User: The target is pyridoxal kinase from Streptococcus: MEFGGIKIGLLPTVSVAEKALDFIKQRPGVPVVLDPVLVCKETHDVAVSELCQELIRFFPHVSVITPNLPEAELLAGQEIKTLEDMKTAAQKLHDLGAPAVIIKGGNRLSQDKAVDVFYDGQNFTVLENPVIQGQNAGAGCTFASSIASHLVKGDELLPAVESSKAFVYRAIAQADQYGVRQYEANQNN
The starting nanobody, numbered sequentially like the target, is: QVQLVESGGGLAKPGGSLRLSCVATGTTFKIAEAGWYRQAPGKDRELVAEIMIAGITYYADSVKGRFTISRDDAKNAVYLQMSDLKSEDTAVYYCNIFLRSRSGGRIEPSSYWGQGTRVTVSS

Backbone model:
Amino acid sequence: MEFGGIKIGLLPTVSVAEKALDFIKQRPGVPVVLDPVLVCKETHDVAVSELCQELIRFFPHVSVITPNLPEAELLAGQEIKTLEDMKTAAQKLHDLGAPAVIIKGGNRLSQDKAVDVFYDGQNFTVLENPVIQGQNAGAGCTFASSIASHLVKGDELLPAVESSKAFVYRAIAQADQYGVRQYEANQNN
Amino acid sequence: QVQLVESGGGLAKPGGSLRLSCVATGTTFKIAEAGWYRQAPGKDRELVAEIMIAGITYYADSVKGRFTISRDDAKNAVYLQMSDLKSEDTAVYYCNIFLRSRSGGRIEPSSYWGQGTRVTVSS
């Protein structure tokens, strides 16, 4: 059985992570997007540091990692308070083996803009969208899955990231309009 | 075009040492990650040690404290120093190297395996 692309999300244990790592290492030609979800609170005996170390083992075998700010802080071992901190953290994650990094800043650095930093080992790209009030479950998962879909199609990485950020923004904006207009006809642009 | 040249296997006594070498030729790309695997007769291939581009290492529990993986980026080489050898270390050892290339705005990982080198530890 052949896979076109892989998106890796929540890995609840080191044992599950080991199996997922073995899976992607057997398929080096398949594009892989790692969403390094760090859900440490439910499993008492699995230390966050152990999961972070296991996730770093994935870095050489993936196409891109998509941490949010807290995840980037834990993986890079630094606080992130400014855009320059995001760039420094992206550089550190690349130095640990990730070929490309997109750090999802959200509204933490700017109240009116969702600010992300993309780094591909050569160039930094700052990506911004207006902040949409309200929370849509699965936005991060949708982002990572959209990137994987673009890579399966053969798109270059930065355009894939840009298109996926725009797609998630439009999906959140459209869902918000649909929720407010649920008494109206559903429309896709 | 990329070829792995493995060496350093052979016969050792318990408590002895061997040093395995794996040199990647036919590429100018830096090794992104490398590992040594082993396969004993009738068993599945298992990870022994791995080393990342930043020099971070990981070891199977069975070899921690006895084996050391290292790399020499100038030679595109990966080494496994095996010390305090035990009979259960008897296996064929395989080098695995991941390279990364950039082509057309894509980062393209590729994986290469050595042909295997036999290590026998017998009393």

Reply: All structures here are computed, and each mutation's effect is inferred from those predictions rather than measured.

User: What does Y58L in the binder's CDR2 do?

Reply: The predicted effect is negative. Leucine still rests against the target's R57, as tyrosine does, and binder E33 gains a hydrogen bond to target H61. An aromatic face may suit arginine's flat, charged tip better than a branched chain does. The starting design remains the running best.

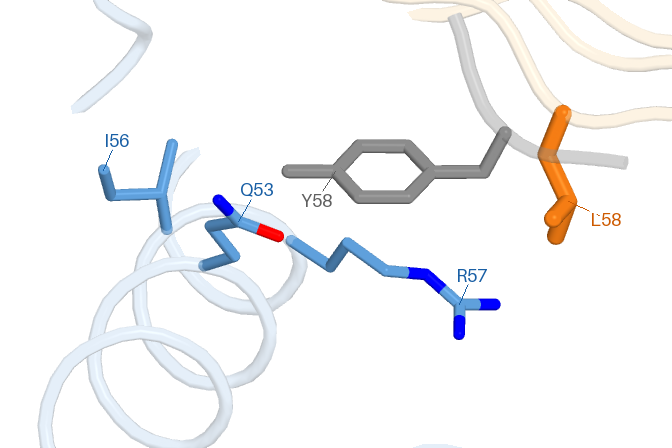
Y58L near target Q53, I56 and R57, with the old side chain gray, the new one orange and target residues blue. Only one of the repeated predictions is pictured each time, with dashes for its possible hydrogen bonds; the text counts only contacts that most of the models share.

User: And S111E, in CDR3?

Reply: This variant ranks far worse. Serine sits against the target's P28, while glutamate leaves no reliable bound arrangement to inspect. A longer, charged side chain may fit poorly beside that nonpolar ring.

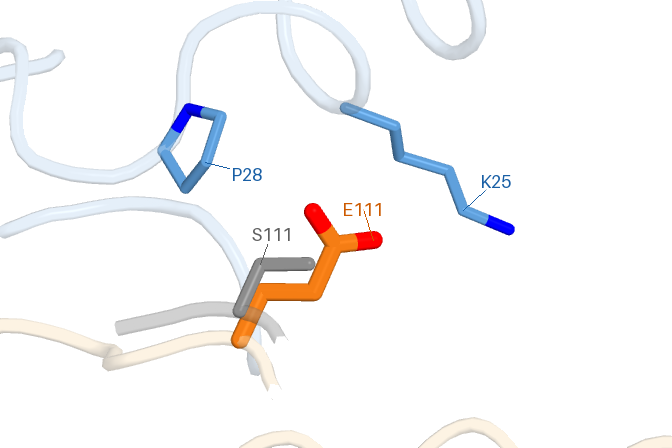
S111E beside target K25 and P28.

User: What about R100Y in the same loop?

Reply: It is predicted to be very damaging. Arginine hydrogen-bonds to the backbone of target G97 and lies against P99. The tyrosine variant cannot be placed with confidence, perhaps because a rigid ring cannot reproduce arginine's reach toward that backbone.

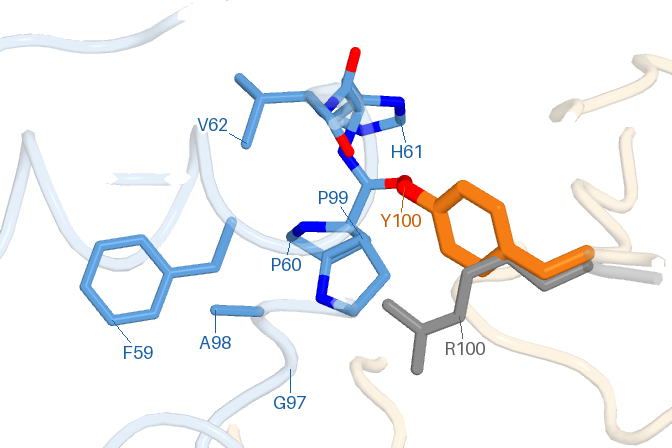
R100Y among target residues including P60, G97 and P99.

User: How does I107V in CDR3 fare?

Reply: It is predicted to be tolerated, with essentially no change. Both side chains contact the target's P99, so isoleucine's extra carbon seems dispensable. The running best keeps I107.

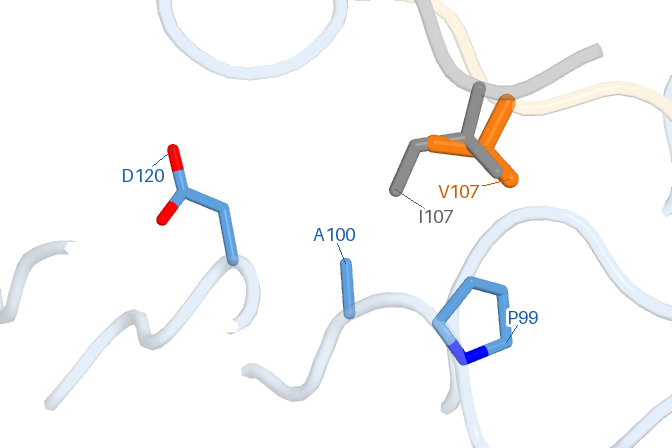
I107V near target P99, A100 and D120.

User: What happens with R102G, also in CDR3?

Reply: It is predicted to diminish binding sharply. Arginine forms a salt bridge with target D120, hydrogen-bonds to its backbone and touches Q122. Glycine yields no dependable model of the complex, possibly because it both removes the side chain and loosens the loop.

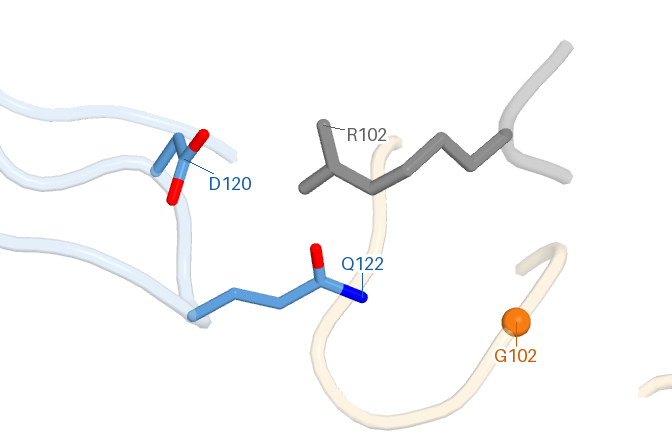
R102G, laid onto the earlier design's pose, near target D120 and Q122.

User: And I56M in the binder's CDR2?

Reply: The predicted effect is neutral. The binder's isoleucine only grazes the target's I56 and L96. Methionine makes fuller contact with target I56, but that brings no evident benefit and is not kept.

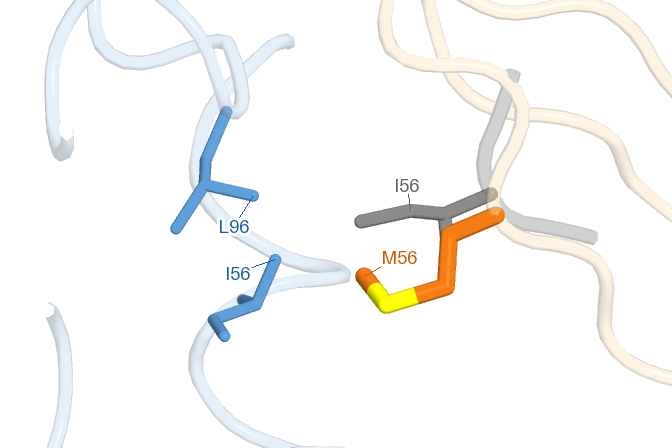
Binder I56M near target I56 and L96.

User: What does G105Y do in CDR3?

Reply: This variant is expected to be a weaker binder. Glycine lightly brushes target E156 and L157, and tyrosine makes similarly faint contact with D120, N123 and E156. Neighboring binder R106 loses its hydrogen bond to the backbone of target D155, suggesting that the loop shifts.

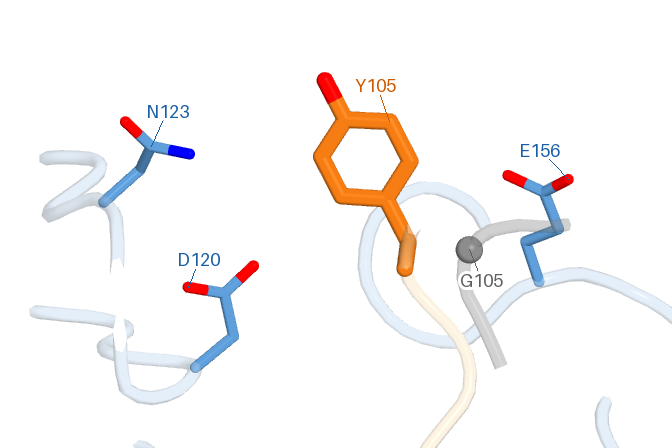
G105Y near target D120, N123 and E156.

User: And G105R?

Reply: The predicted effect is strongly negative. Although the target's acidic E156 is near the original glycine, arginine produces no trustworthy arrangement. A nearby opposite charge is apparently not enough.

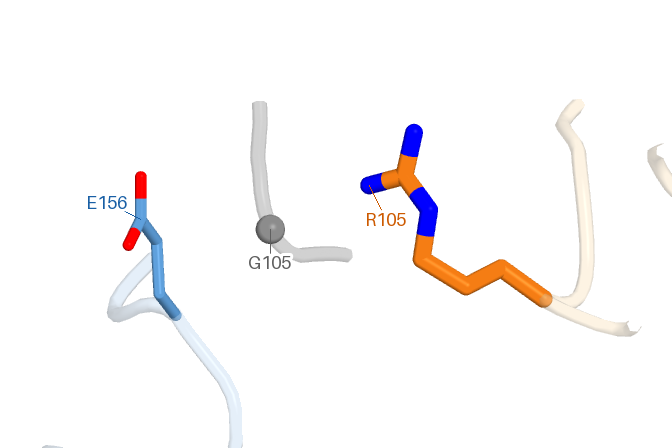
G105R, laid onto the earlier design's pose, beside target E156.

User: How about S111Y?

Reply: It ranks far worse. Serine's contact with target P28 gives way to an uncertain complex. Since uncharged tyrosine fares like glutamate, size is a likelier shared problem than charge.

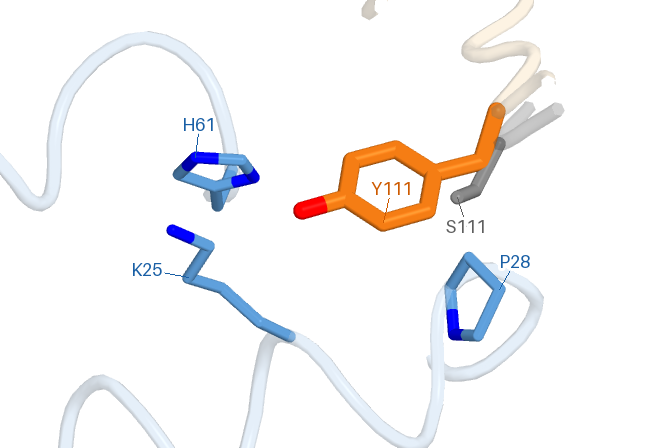
S111Y near target K25, P28 and H61.

User: What about G105A?

Reply: It is predicted to be severely damaging. One added methyl near target E156 and L157 leaves the binder without a convincing placement. With all three replacements worse, the loop may need a backbone shape that glycine adopts most easily. The contacts do not explain why tyrosine costs less than alanine.

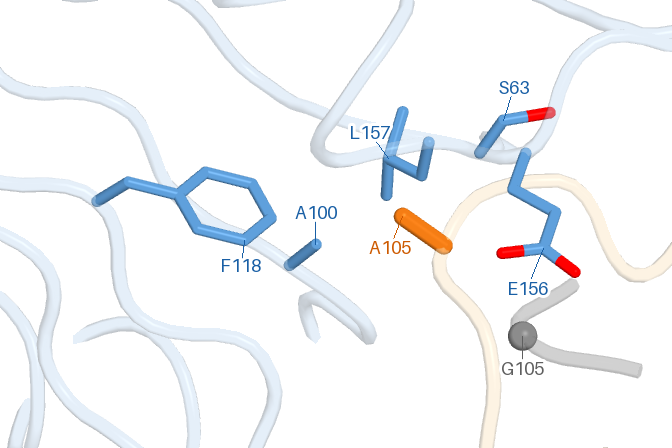
G105A, laid onto the earlier design's pose, near target residues including E156 and L157.

User: What does R102K do?

Reply: It ranks about the same. Lysine retains the hydrogen bond to target D120's backbone but loses the salt bridge and the Q122 contact, while binder R106 loses its bond to target D155. Those lost interactions appear dispensable. The starting design is still the running best.

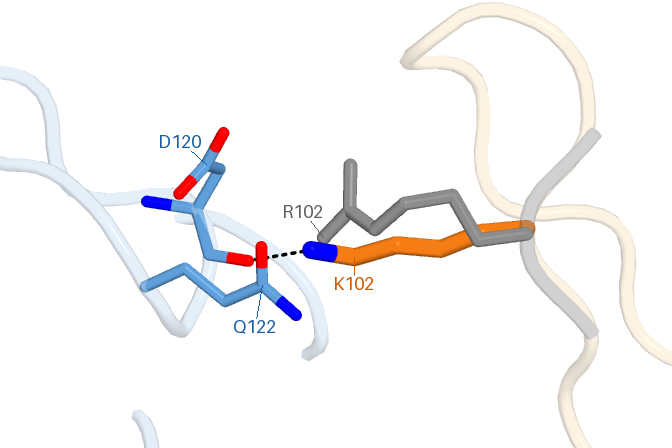
R102K near target D120 and Q122.

User: And P109L in CDR3?

Reply: It is predicted to boost binding, and becomes the running best. Proline touches target P28, whereas leucine reaches both P28 and H61, although binder R106 loses its hydrogen bond to target D155. The gain could come from added nonpolar contact or from releasing proline's constraint on the backbone.

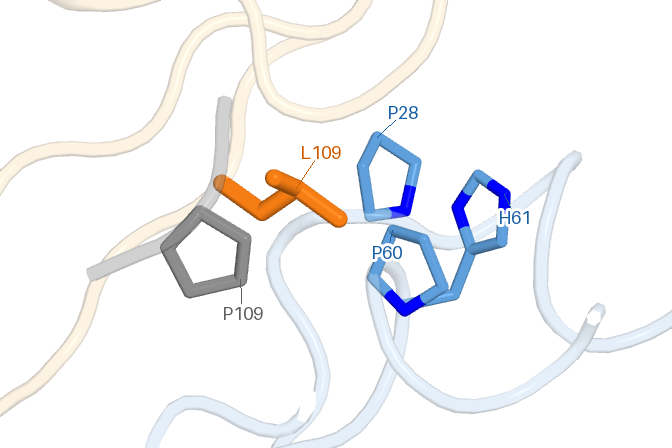
P109L near target P28, P60 and H61.

User: With L109 in place, what does R100N do?

Reply: The variant is expected to be a weaker binder. Here arginine hydrogen-bonds to the backbones of target P60 and G97 and lies against P99. Asparagine loses both bonds and only skims P99. It can donate hydrogen bonds but is probably too short to reach.

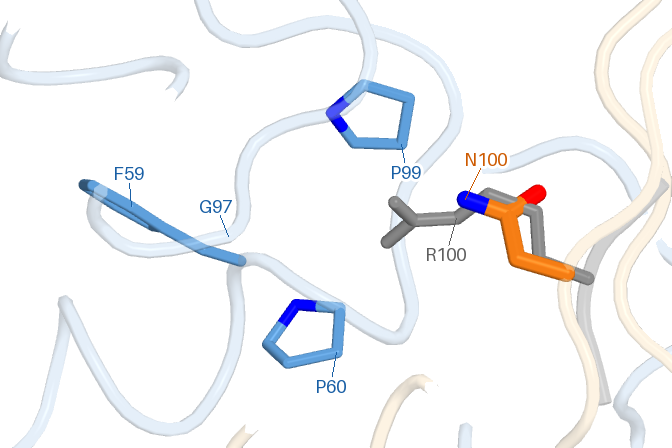
R100N near target F59, P60, G97 and P99.

User: And S111Y on this background?

Reply: Again the predicted effect is strongly negative. Serine still meets target P28, and tyrosine again gives no credible complex. Changing binder position 109 does not seem to make room for a ring.

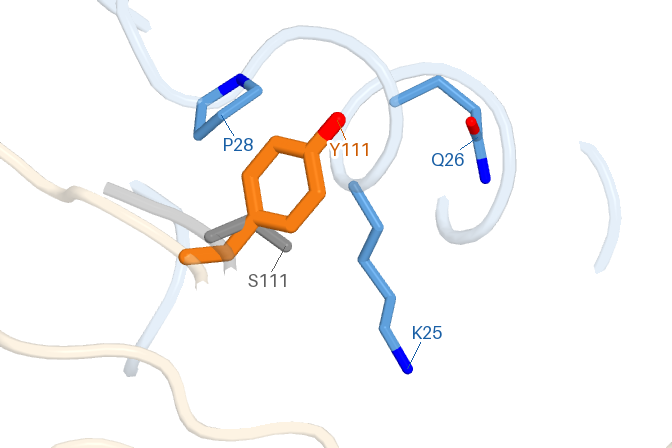
S111Y near target K25, Q26 and P28.

User: How does R102W fare?

Reply: It is predicted to be tolerated, with no clear gain, so arginine stays. In the running best, arginine hydrogen-bonds to the backbones of target P99 and D120. Tryptophan instead settles against A100, D120 and L157. Binder I107 gains contact with target S63, and binder R100 loses its bond to target P60. Given the lysine and glycine results, a substantial side chain seems to matter more than charge.

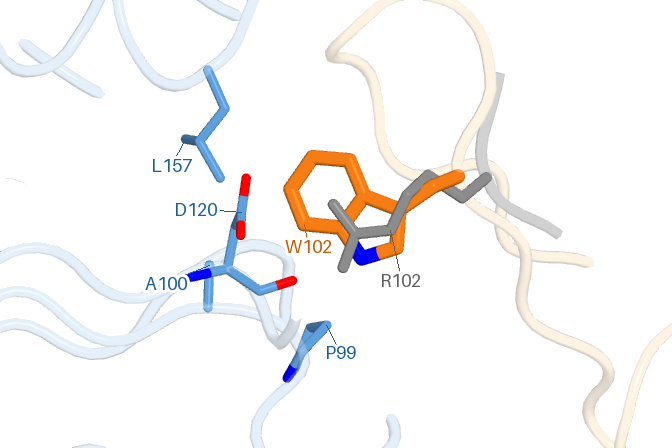
R102W among target P99, A100, D120 and L157.

User: What about L109S?

Reply: It ranks level with the running best, which keeps leucine. Serine trades leucine's contacts with target P28 and H61 for glancing ones with P28, G29 and P60. That this costs nothing evident suggests the earlier gain owes more to removing proline than to leucine's bulk.

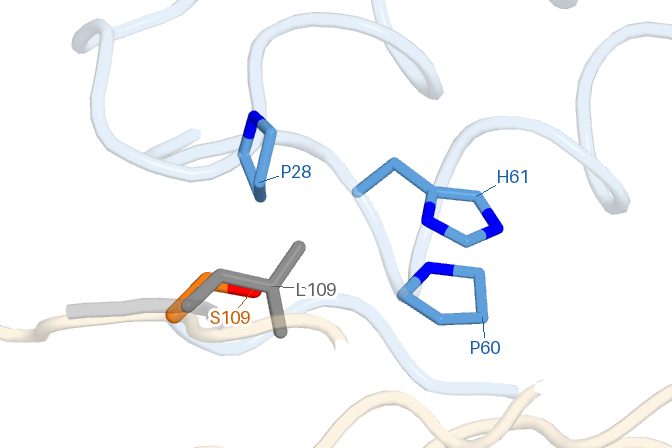
L109S near target P28, P60 and H61.

User: And E33A in CDR1?

Reply: It is predicted to be advantageous, and is carried forward. Glutamate forms a salt bridge with target K25 and touches P60 and H61, while alanine keeps only the P60 contact. The lost contacts alone do not explain the gain. Binder Y37 and E50 still engage K25, so a second acid may cost more to strip of water than its salt bridge returns.

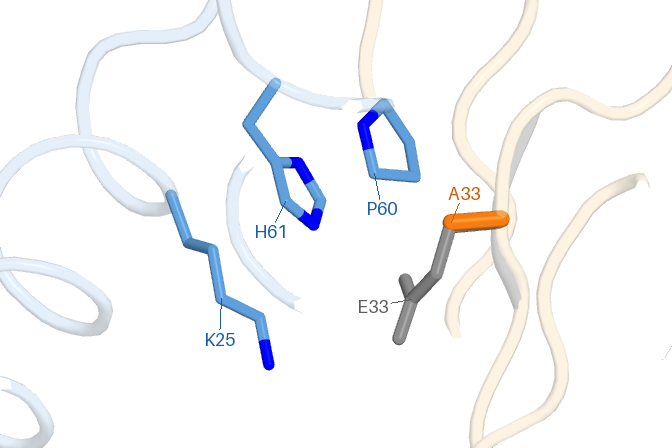
E33A near target K25, P60 and H61.

User: Which design is best overall?

Reply: The one carrying P109L and E33A ranks better than the start, with moderate confidence in its predicted interface: QVQLVESGGGLAKPGGSLRLSCVATGTTFKIAAAGWYRQAPGKDRELVAEIMIAGITYYADSVKGRFTISRDDAKNAVYLQMSDLKSEDTAVYYCNIFLRSRSGGRIELSSYWGQGTRVTVSS

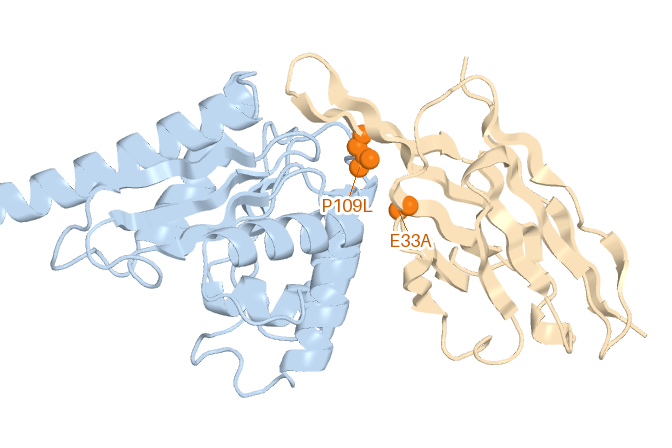
The final complex, with the target pale blue, the binder pale orange and side chains that differ from the start as orange spheres.

User: What does this target want from a binder?

Reply: On the target's helices, the predictions favor an aromatic residue at binder position 58 against R57, and alanine over glutamate at 33 beside P60. Binder E50 pairs with target K25 and R57, Y37 hydrogen-bonds to K25, and M52, A54 and F98 supply nonpolar contact, though none of these five is varied here.

Against the target's loops, they favor a long hydrogen-bond donor at binder 100, where arginine reaches the backbones of P60 and G97, and a sizeable side chain at 102 near target D120, whether arginine, lysine or tryptophan. They also favor glycine at binder 105, which in the final design makes a backbone hydrogen bond with target L157. Beside target P28, they prefer a small serine at 111 and leucine or serine at 109. Binder positions 56 and 107 accept the conservative changes tried.

The predictions argue against leucine at binder 58, tyrosine or asparagine at 100, glycine at 102, added side chains at 105, proline at 109 and larger residues at 111.